How does a small protein hold on to a surface that mixes broad aromatic rings with charged loops and open backbone groups? The rings need covering, while the polar atoms need partners to replace the water they lose. That was the problem posed by our target, a DUF3892 domain-containing protein from Hymenobacter.

The target sequence was: MAKKFRISGVWKDGNGGITHYAIHDVTDAEKRNIDLAKKTAKAEAIKLVETAGNTVTTIVWNYVNPGWYATEDVHVVGTGTDKYLRSDPDKRLTDNLGHLPNYALIF

The binder, a helical miniprotein of 80 residues, began as: SILKNKIKTIIRVAKEVKKMDNIWRQAEKLAMVLQVGGFDSPEVKKLARKVEKAAEKKDKKEMKKVVKEVIKFFEELLNQ

Computed backbone of the complex, before any changes:
Amino acid sequence: MAKKFRISGVWKDGNGGITHYAIHDVTDAEKRNIDLAKKTAKAEAIKLVETAGNTVTTIVWNYVNPGWYATEDVHVVGTGTDKYLRSDPDKRLTDNLGHLPNYALIF
Amino acid sequence: SILKNKIKTIIRVAKEVKKMDNIWRQAEKLAMVLQVGGFDSPEVKKLARKVEKAAEKKDKKEMKKVVKEVIKFFEELLNQ
Repeated sequence: MAKKFRISGVWKDGNGGITHYAIHDVTDAEKRNIDLAKKTAKAEAIKLVETAGNTVTTIVWNYVNPGWYATEDVHVVGTGTDKYLRSDPDKRLTDNLGHLPNYALIF
Repeated sequence: SILKNKIKTIIRVAKEVKKMDNIWRQAEKLAMVLQVGGFDSPEVKKLARKVEKAAEKKDKKEMKKVVKEVIKFFEELLNQ
């Protein structure tokens, strides 16, 4: 069975590098129901996105119509130790999910 | 402790939603802290979903009710 996941945010270290992703299982895509975020290290997040059958998108909060809404497909780019996650809403090569909320700043 | 500070932050965020004229700007922060606070339990999952559903329906009355439930849950947890 294909699994759907959402990424709502990131944790950045002191140099601005993304160390973890907030990854949610989708429990009902039509109702936009997600499980609580799992703070997922970058290597595990990459493995998750690379797993055949998985669908991973970002979610963002909408202030006009409140709630979480799926927005951008997430892909792995690069090779070996240079792998990272990207979302490509307009197919730009430089988007690394750094525009998502930084949960390191919330607590 | 780090855990107690997270609980206090969630309580503060919930109280801010309760007091805001435009509660939907603050509701995102409440949804975020519930989702990523690290309190992995059926009760917190239910609270997070109620916040998100109240927001989706723009149901201020339900949101205020859910906010009270969040405050009660985390205040009880703080005192354990």

All structures and binding effects here were computed, not measured. Each trial was built on the best design so far, which I'll call the reference.

The first trial changed binder Arg49 to Asn. On helix 3, the arginine had touched target Asn33 and hydrogen-bonded to Thr27 and the Ile34 backbone. Here was the takeaway: predicted binding deteriorated sharply. The asparagine made no steady contact, apparently falling short in this setting.

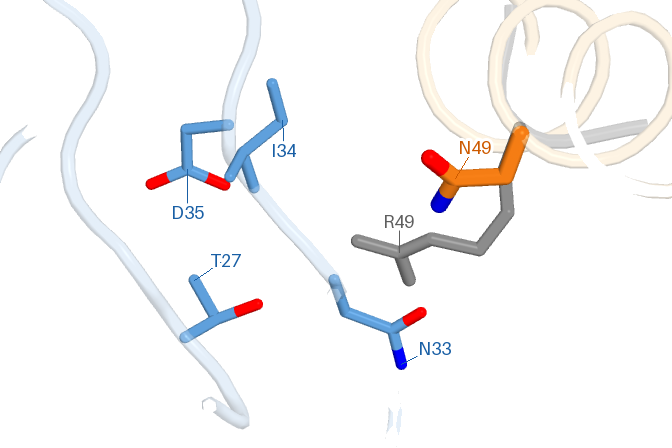
Arg49 to Asn near target Thr27, Asn33, Ile34 and Asp35, with the old side chain gray, the new one orange and the target blue. Here and below, any dashes link polar atoms that lie close in one sampled model; the discussion ignores those that don't recur across predictions.

Next came Met32 to Gln, on binder helix 2, where methionine lay against target Trp68, Pro101, Tyr103 and Ile106. What happened to predicted binding was that it went up, and this became the reference. Glutamine kept all those neighbors except Pro101; perhaps its amide suited the polar edges of the rings.

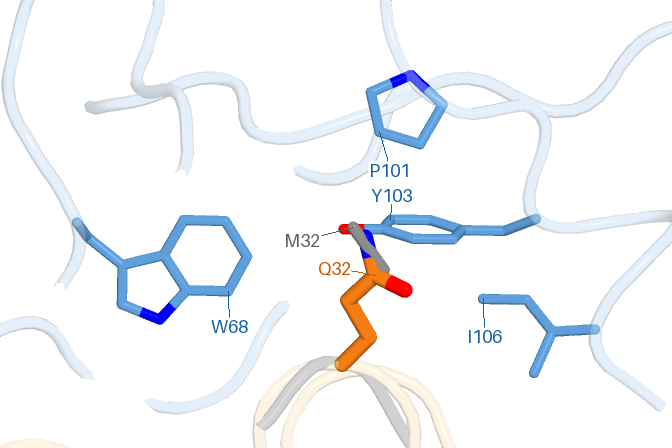
Met32 to Gln among target Trp68, Pro101, Tyr103 and Ile106.

Trial three took binder Gln32 to His, replacing the side chain that met target Trp68, Tyr103 and Ile106. Following this mutation, the modelled complex showed impaired binding. Histidine traded Ile106 for target Trp61, and binder Glu28 lost target Tyr63, suggesting that the rigid ring disturbed the fit nearby.

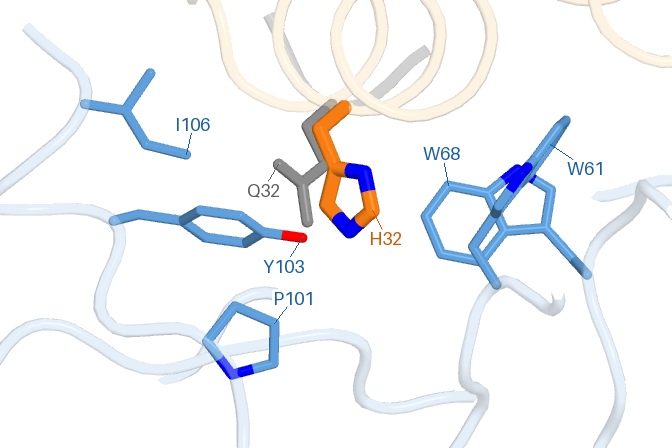
Gln32 to His among target Trp61, Trp68, Tyr103 and Ile106.

In a binder loop, Phe39 to Leu altered a residue that only grazed target Leu36. The takeaway: computed binding deteriorated greatly. Leucine grazed the same residue, so the contacts did not explain the result.

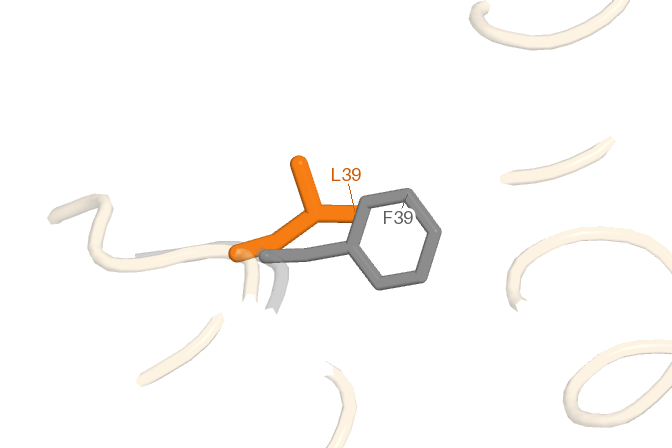
Phe39 to Leu, with no target residue close enough to draw.

Then came binder Gln32 to Phe, again beside target Trp68, Tyr103 and Ile106. Predicted binding went down a long way. Phenylalanine kept those contacts and added target Trp61 and Pro101. Touching more did not mean fitting better; as with histidine, a ring was probably the wrong shape.

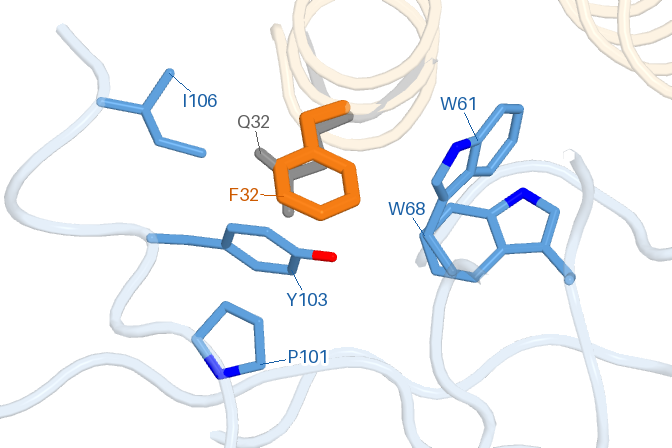
Gln32 to Phe among target Trp61, Trp68, Pro101, Tyr103 and Ile106.

Trial six changed Val44 to Ile, where binder helix 3 rested on target Leu36. Afterward, the complex showed weaker predicted binding. Isoleucine, though larger, hardly reached Leu36, so its extra carbon may have spoiled a snug fit.

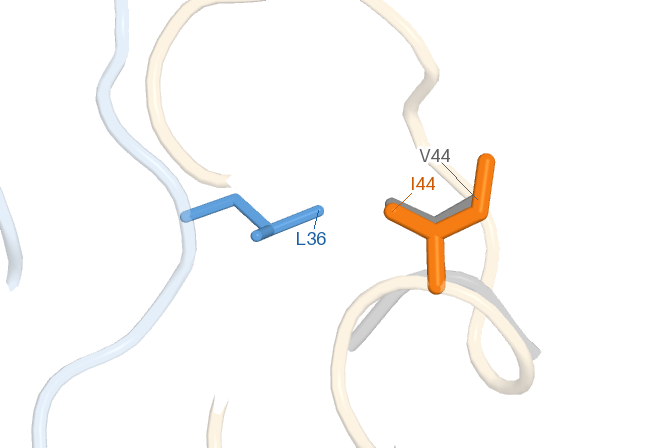
Val44 to Ile beside target Leu36.

Trial seven combined binder Val33 to Ile, Glu52 to Met and Glu56 to Lys. On the target, the valine had touched Phe107, while the glutamates had made a hydrogen bond to Trp68 and a salt bridge to Arg32, respectively. The takeaway was a severe deterioration in predicted binding. The variant could not be placed reliably, and this trial alone could not apportion blame.

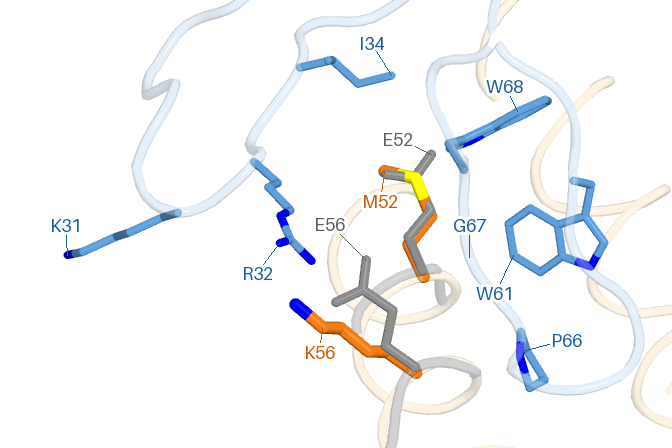
Glu52 to Met and Glu56 to Lys near target Arg32, Trp61 and Trp68.

Binder Glu28 to Trp replaced a helix 2 residue that lay along target Trp61 and Tyr63 and hydrogen-bonded to the latter. What happened to computed binding was that it fell steeply. Tryptophan touched both rings without the hydrogen bond, and other contacts along the helix disappeared, as though its bulk had shifted the helix.

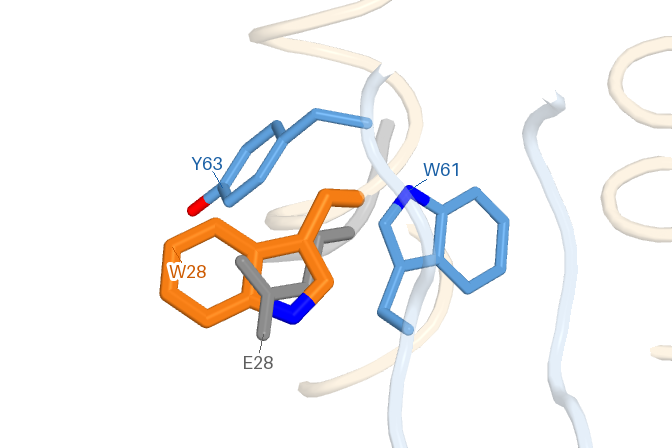
Glu28 to Trp beside target Trp61 and Tyr63.

Trial nine joined binder Lys6 to Leu, Leu34 to Arg and Lys45 to Glu. Lys6 had met target Phe107, Leu34 had brushed target Leu36, and Lys45 had touched that leucine while pairing with target Asp35. Following these mutations, predicted binding was badly impaired, with no trustworthy arrangement of the complex. Reversing the charge beside Asp35 was a plausible cause, but was never isolated.

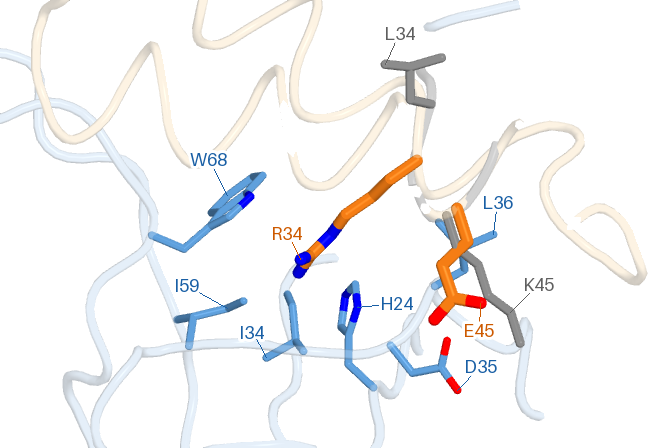
Lys45 to Glu and Leu34 to Arg, laid onto the reference's pose, near target Ile34, Asp35 and Leu36.

Binder Glu56 to Lys then came alone, at the salt bridge with target Arg32. The takeaway: modelled binding deteriorated sharply. Lysine touched target Gly67 but put a positive charge near Arg32, and several hydrogen bonds elsewhere were lost. Repulsion was the likely reason.

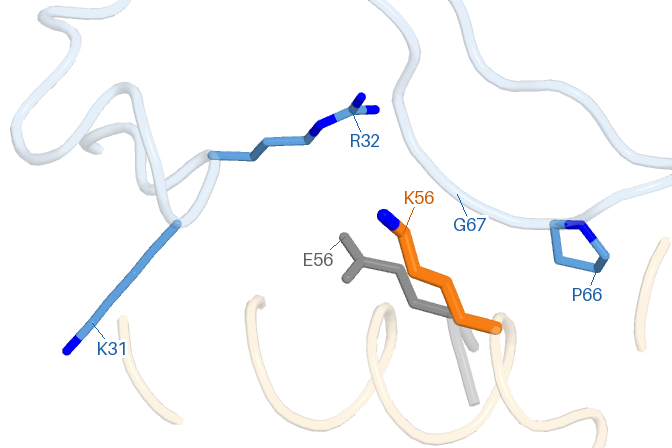
Glu56 to Lys near target Lys31, Arg32, Pro66 and Gly67.

Trial eleven took Gln35 to Phe on binder helix 2. Glutamine had touched target His24 and Leu36, with hydrogen bonds to His24 and the Ala37 backbone. Predicted binding went up, making this the reference. Phenylalanine kept the backbone-to-backbone bond with Ala37 and spread across target His24, Ile34, Asp35, Leu36 and Trp68. Burying that patch presumably outweighed the lost side-chain hydrogen bonds.

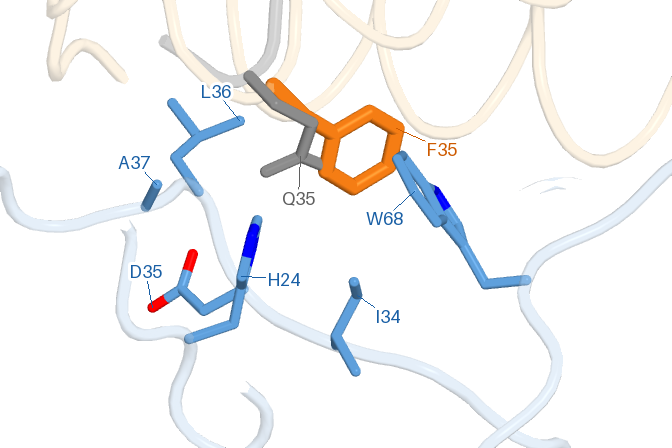
Gln35 to Phe among target His24, Ile34, Asp35, Leu36, Ala37 and Trp68.

Binder Pro42 to Glu changed a helix 3 residue with no lasting target contact. Following the mutation, the complex showed essentially unchanged predicted binding, and the reference stayed. Glutamate found no steady partner either, which probably explained the indifference.

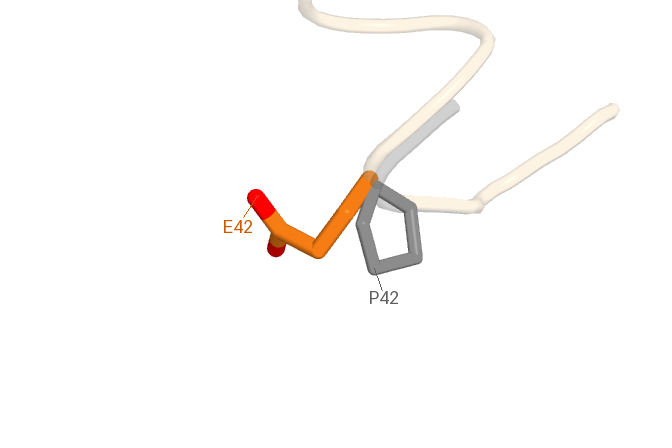
Pro42 to Glu, with no target residue near enough to draw.

Next was binder Phe35 to Leu, where the ring covered target His24, Ile34, Asp35, Leu36 and Trp68. The takeaway here: computed binding deteriorated. Leucine retained all but Asp35, suggesting that the patch rewarded a broad ring beyond mere greasiness.

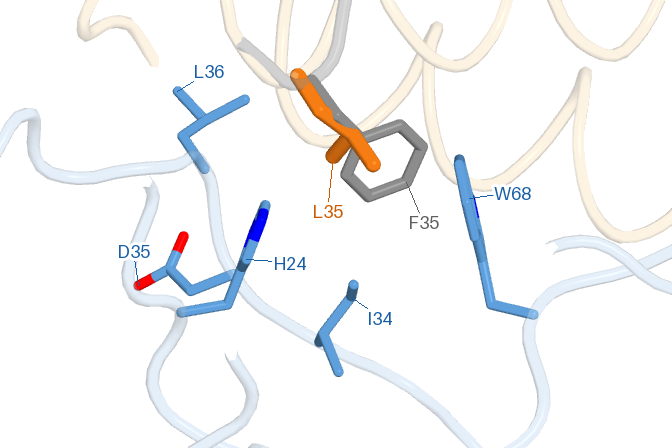
Phe35 to Leu among target His24, Ile34, Asp35, Leu36 and Trp68.

Trial fourteen combined binder Asn5 to Arg, Thr9 to Ile and Arg49 to Asn. On helix 1, Asn5 had no steady partner and Thr9 skimmed target Ile106; Arg49 held target Asn33 and the Ile34 backbone. Predicted binding stayed about where it was, so nothing was carried forward. The new residues only brushed the target, at Phe107, Ile106 and Ile34. Asn49 had been costly earlier; either its companions or the changed reference may have softened that cost.

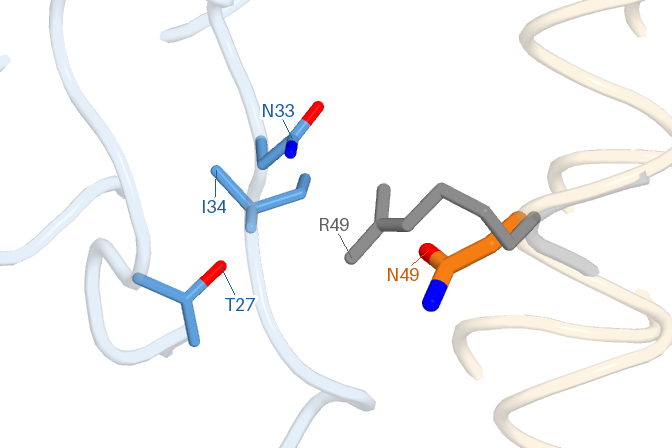
Arg49 to Asn near target Thr27, Asn33 and Ile34.

Trial fifteen combined binder Ala31 to Arg, Arg49 to Asn and Glu52 to Pro. On the target, the alanine had touched Trp61, the arginine Asn33 and the Ile34 backbone, and the glutamate Trp61 and Trp68. Following these mutations, the modelled complex showed improved binding, and all three entered the reference. Arg31 lay against target Trp68 and hydrogen-bonded to Tyr103, Pro52 also met Trp68, and Asn49 now kept the contacts of the arginine it replaced. Binder Thr9 and Ile10 settled onto target Phe107. The set may have reseated the binder, but no single mutation could be credited.

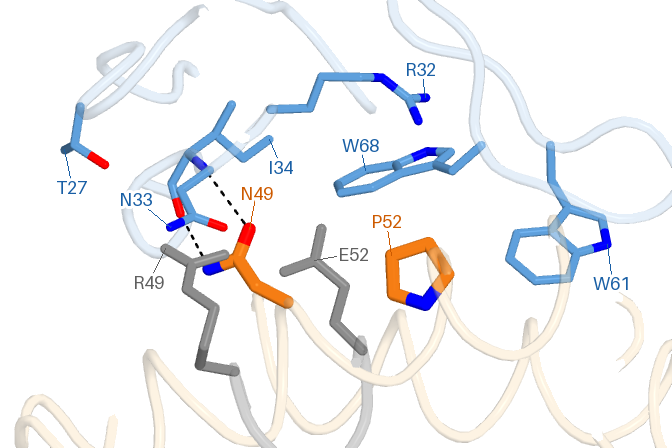
Arg49 to Asn and Glu52 to Pro near target Asn33, Ile34, Trp61 and Trp68.

Then came binder Gln32 to Glu, at a position now touching target Tyr103 and Ile106. The takeaway: predicted binding deteriorated greatly. Glutamate kept both neighbors, but binder Arg31 lost its hydrogen bond to Tyr103. With the shape nearly identical, the likely cost was partly burying a charge.

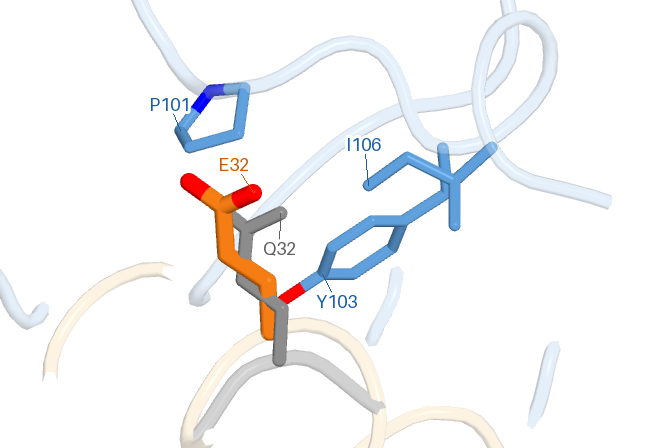
Gln32 to Glu beside target Pro101, Tyr103 and Ile106.

Trial seventeen brought binder Glu28 to Arg, Leu34 to Ile and Lys58 to Leu. Glu28 had rested on target Trp61 and Tyr63, Leu34 had grazed target Leu36, and Lys58 had touched target Pro66 and hydrogen-bonded to Asn65. What happened to computed binding was that it plunged. No dependable structure of the complex emerged, leaving the cause unresolved.

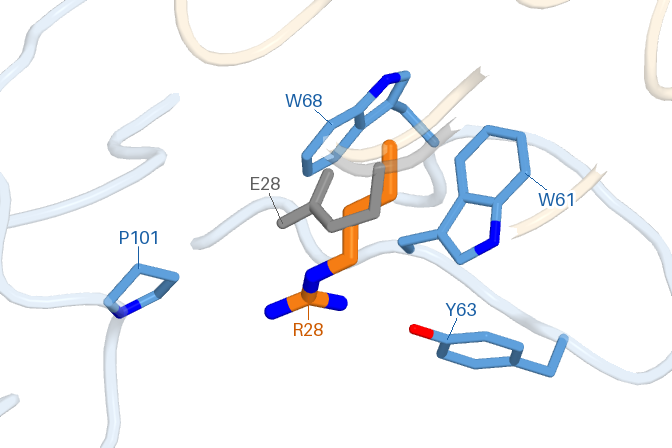
Glu28 to Arg near target Trp61, Tyr63, Trp68 and Pro101.

Binder Val36 to Ala trimmed a helix 2 side chain that contacted target Trp11, Tyr103 and Ile106. Afterward, the complex showed much the same predicted binding, and valine stayed in the reference. Alanine kept only Tyr103, though a new hydrogen bond from binder Lys45 to target Thr27 may have compensated.

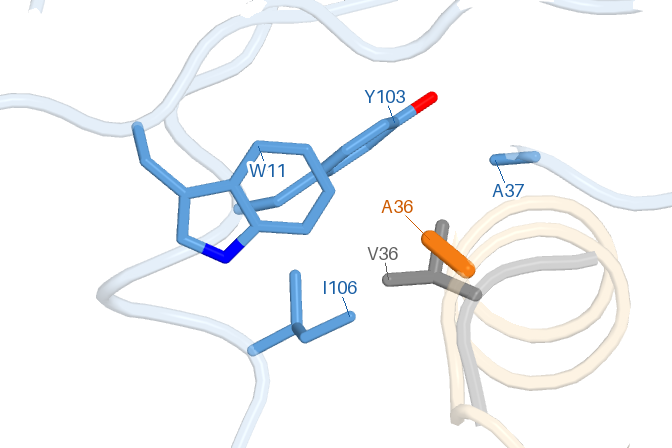
Val36 to Ala among target Trp11, Ala37, Tyr103 and Ile106.

Binder Asn49 to Phe replaced the residue touching target Asn33 and hydrogen-bonding to the Ile34 backbone. The takeaway: modelled binding deteriorated steeply. The ring leaned on target Ile34, Leu36 and Trp68 but could not supply that bond, which suggested that this spot needed a well-placed donor.

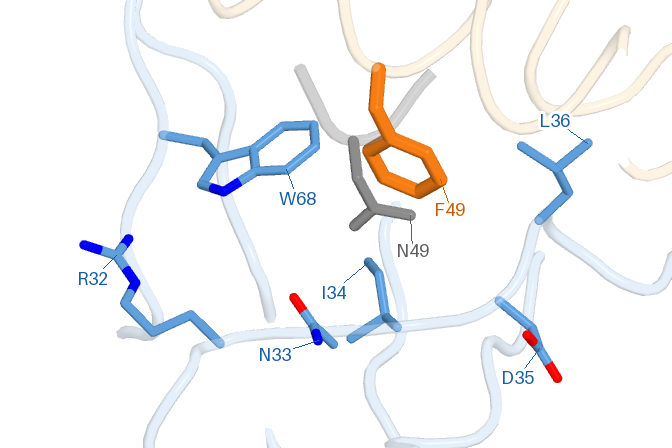
Asn49 to Phe near target Asn33, Ile34, Leu36 and Trp68.

The best design overall was therefore that of trial fifteen, predicted to bind far better than the start. It carried Ala31 to Arg, Met32 to Gln, Gln35 to Phe, Arg49 to Asn and Glu52 to Pro.

Its sequence was: SILKNKIKTIIRVAKEVKKMDNIWRQAEKLRQVLFVGGFDSPEVKKLANKVPKAAEKKDKKEMKKVVKEVIKFFEELLNQ

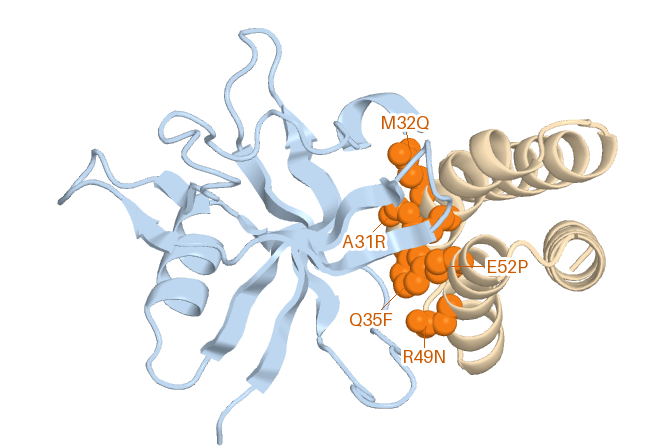
The final complex, with the target pale blue, the binder pale orange and the side chains that differ from the start as orange spheres.

So what did this target want? On binder helix 2, the predictions favored an aromatic ring at 35, spanning target His24, Leu36 and Trp68, and a flexible, neutral amide at 32, beside target Tyr103 and Ile106. They preferred glutamate to tryptophan at 28, while 36 tolerated valine or alanine. On helix 3, they favored valine at 44 and a negative charge at 56, facing target Arg32. Binder Arg31, Asn49 and Pro52 were favored as a set, and Lys45 remained paired with target Asp35. They argued against rings or a negative charge at binder position 32, lysine at 56, phenylalanine at 49, and leucine in place of Phe39, even though that residue scarcely reached the target.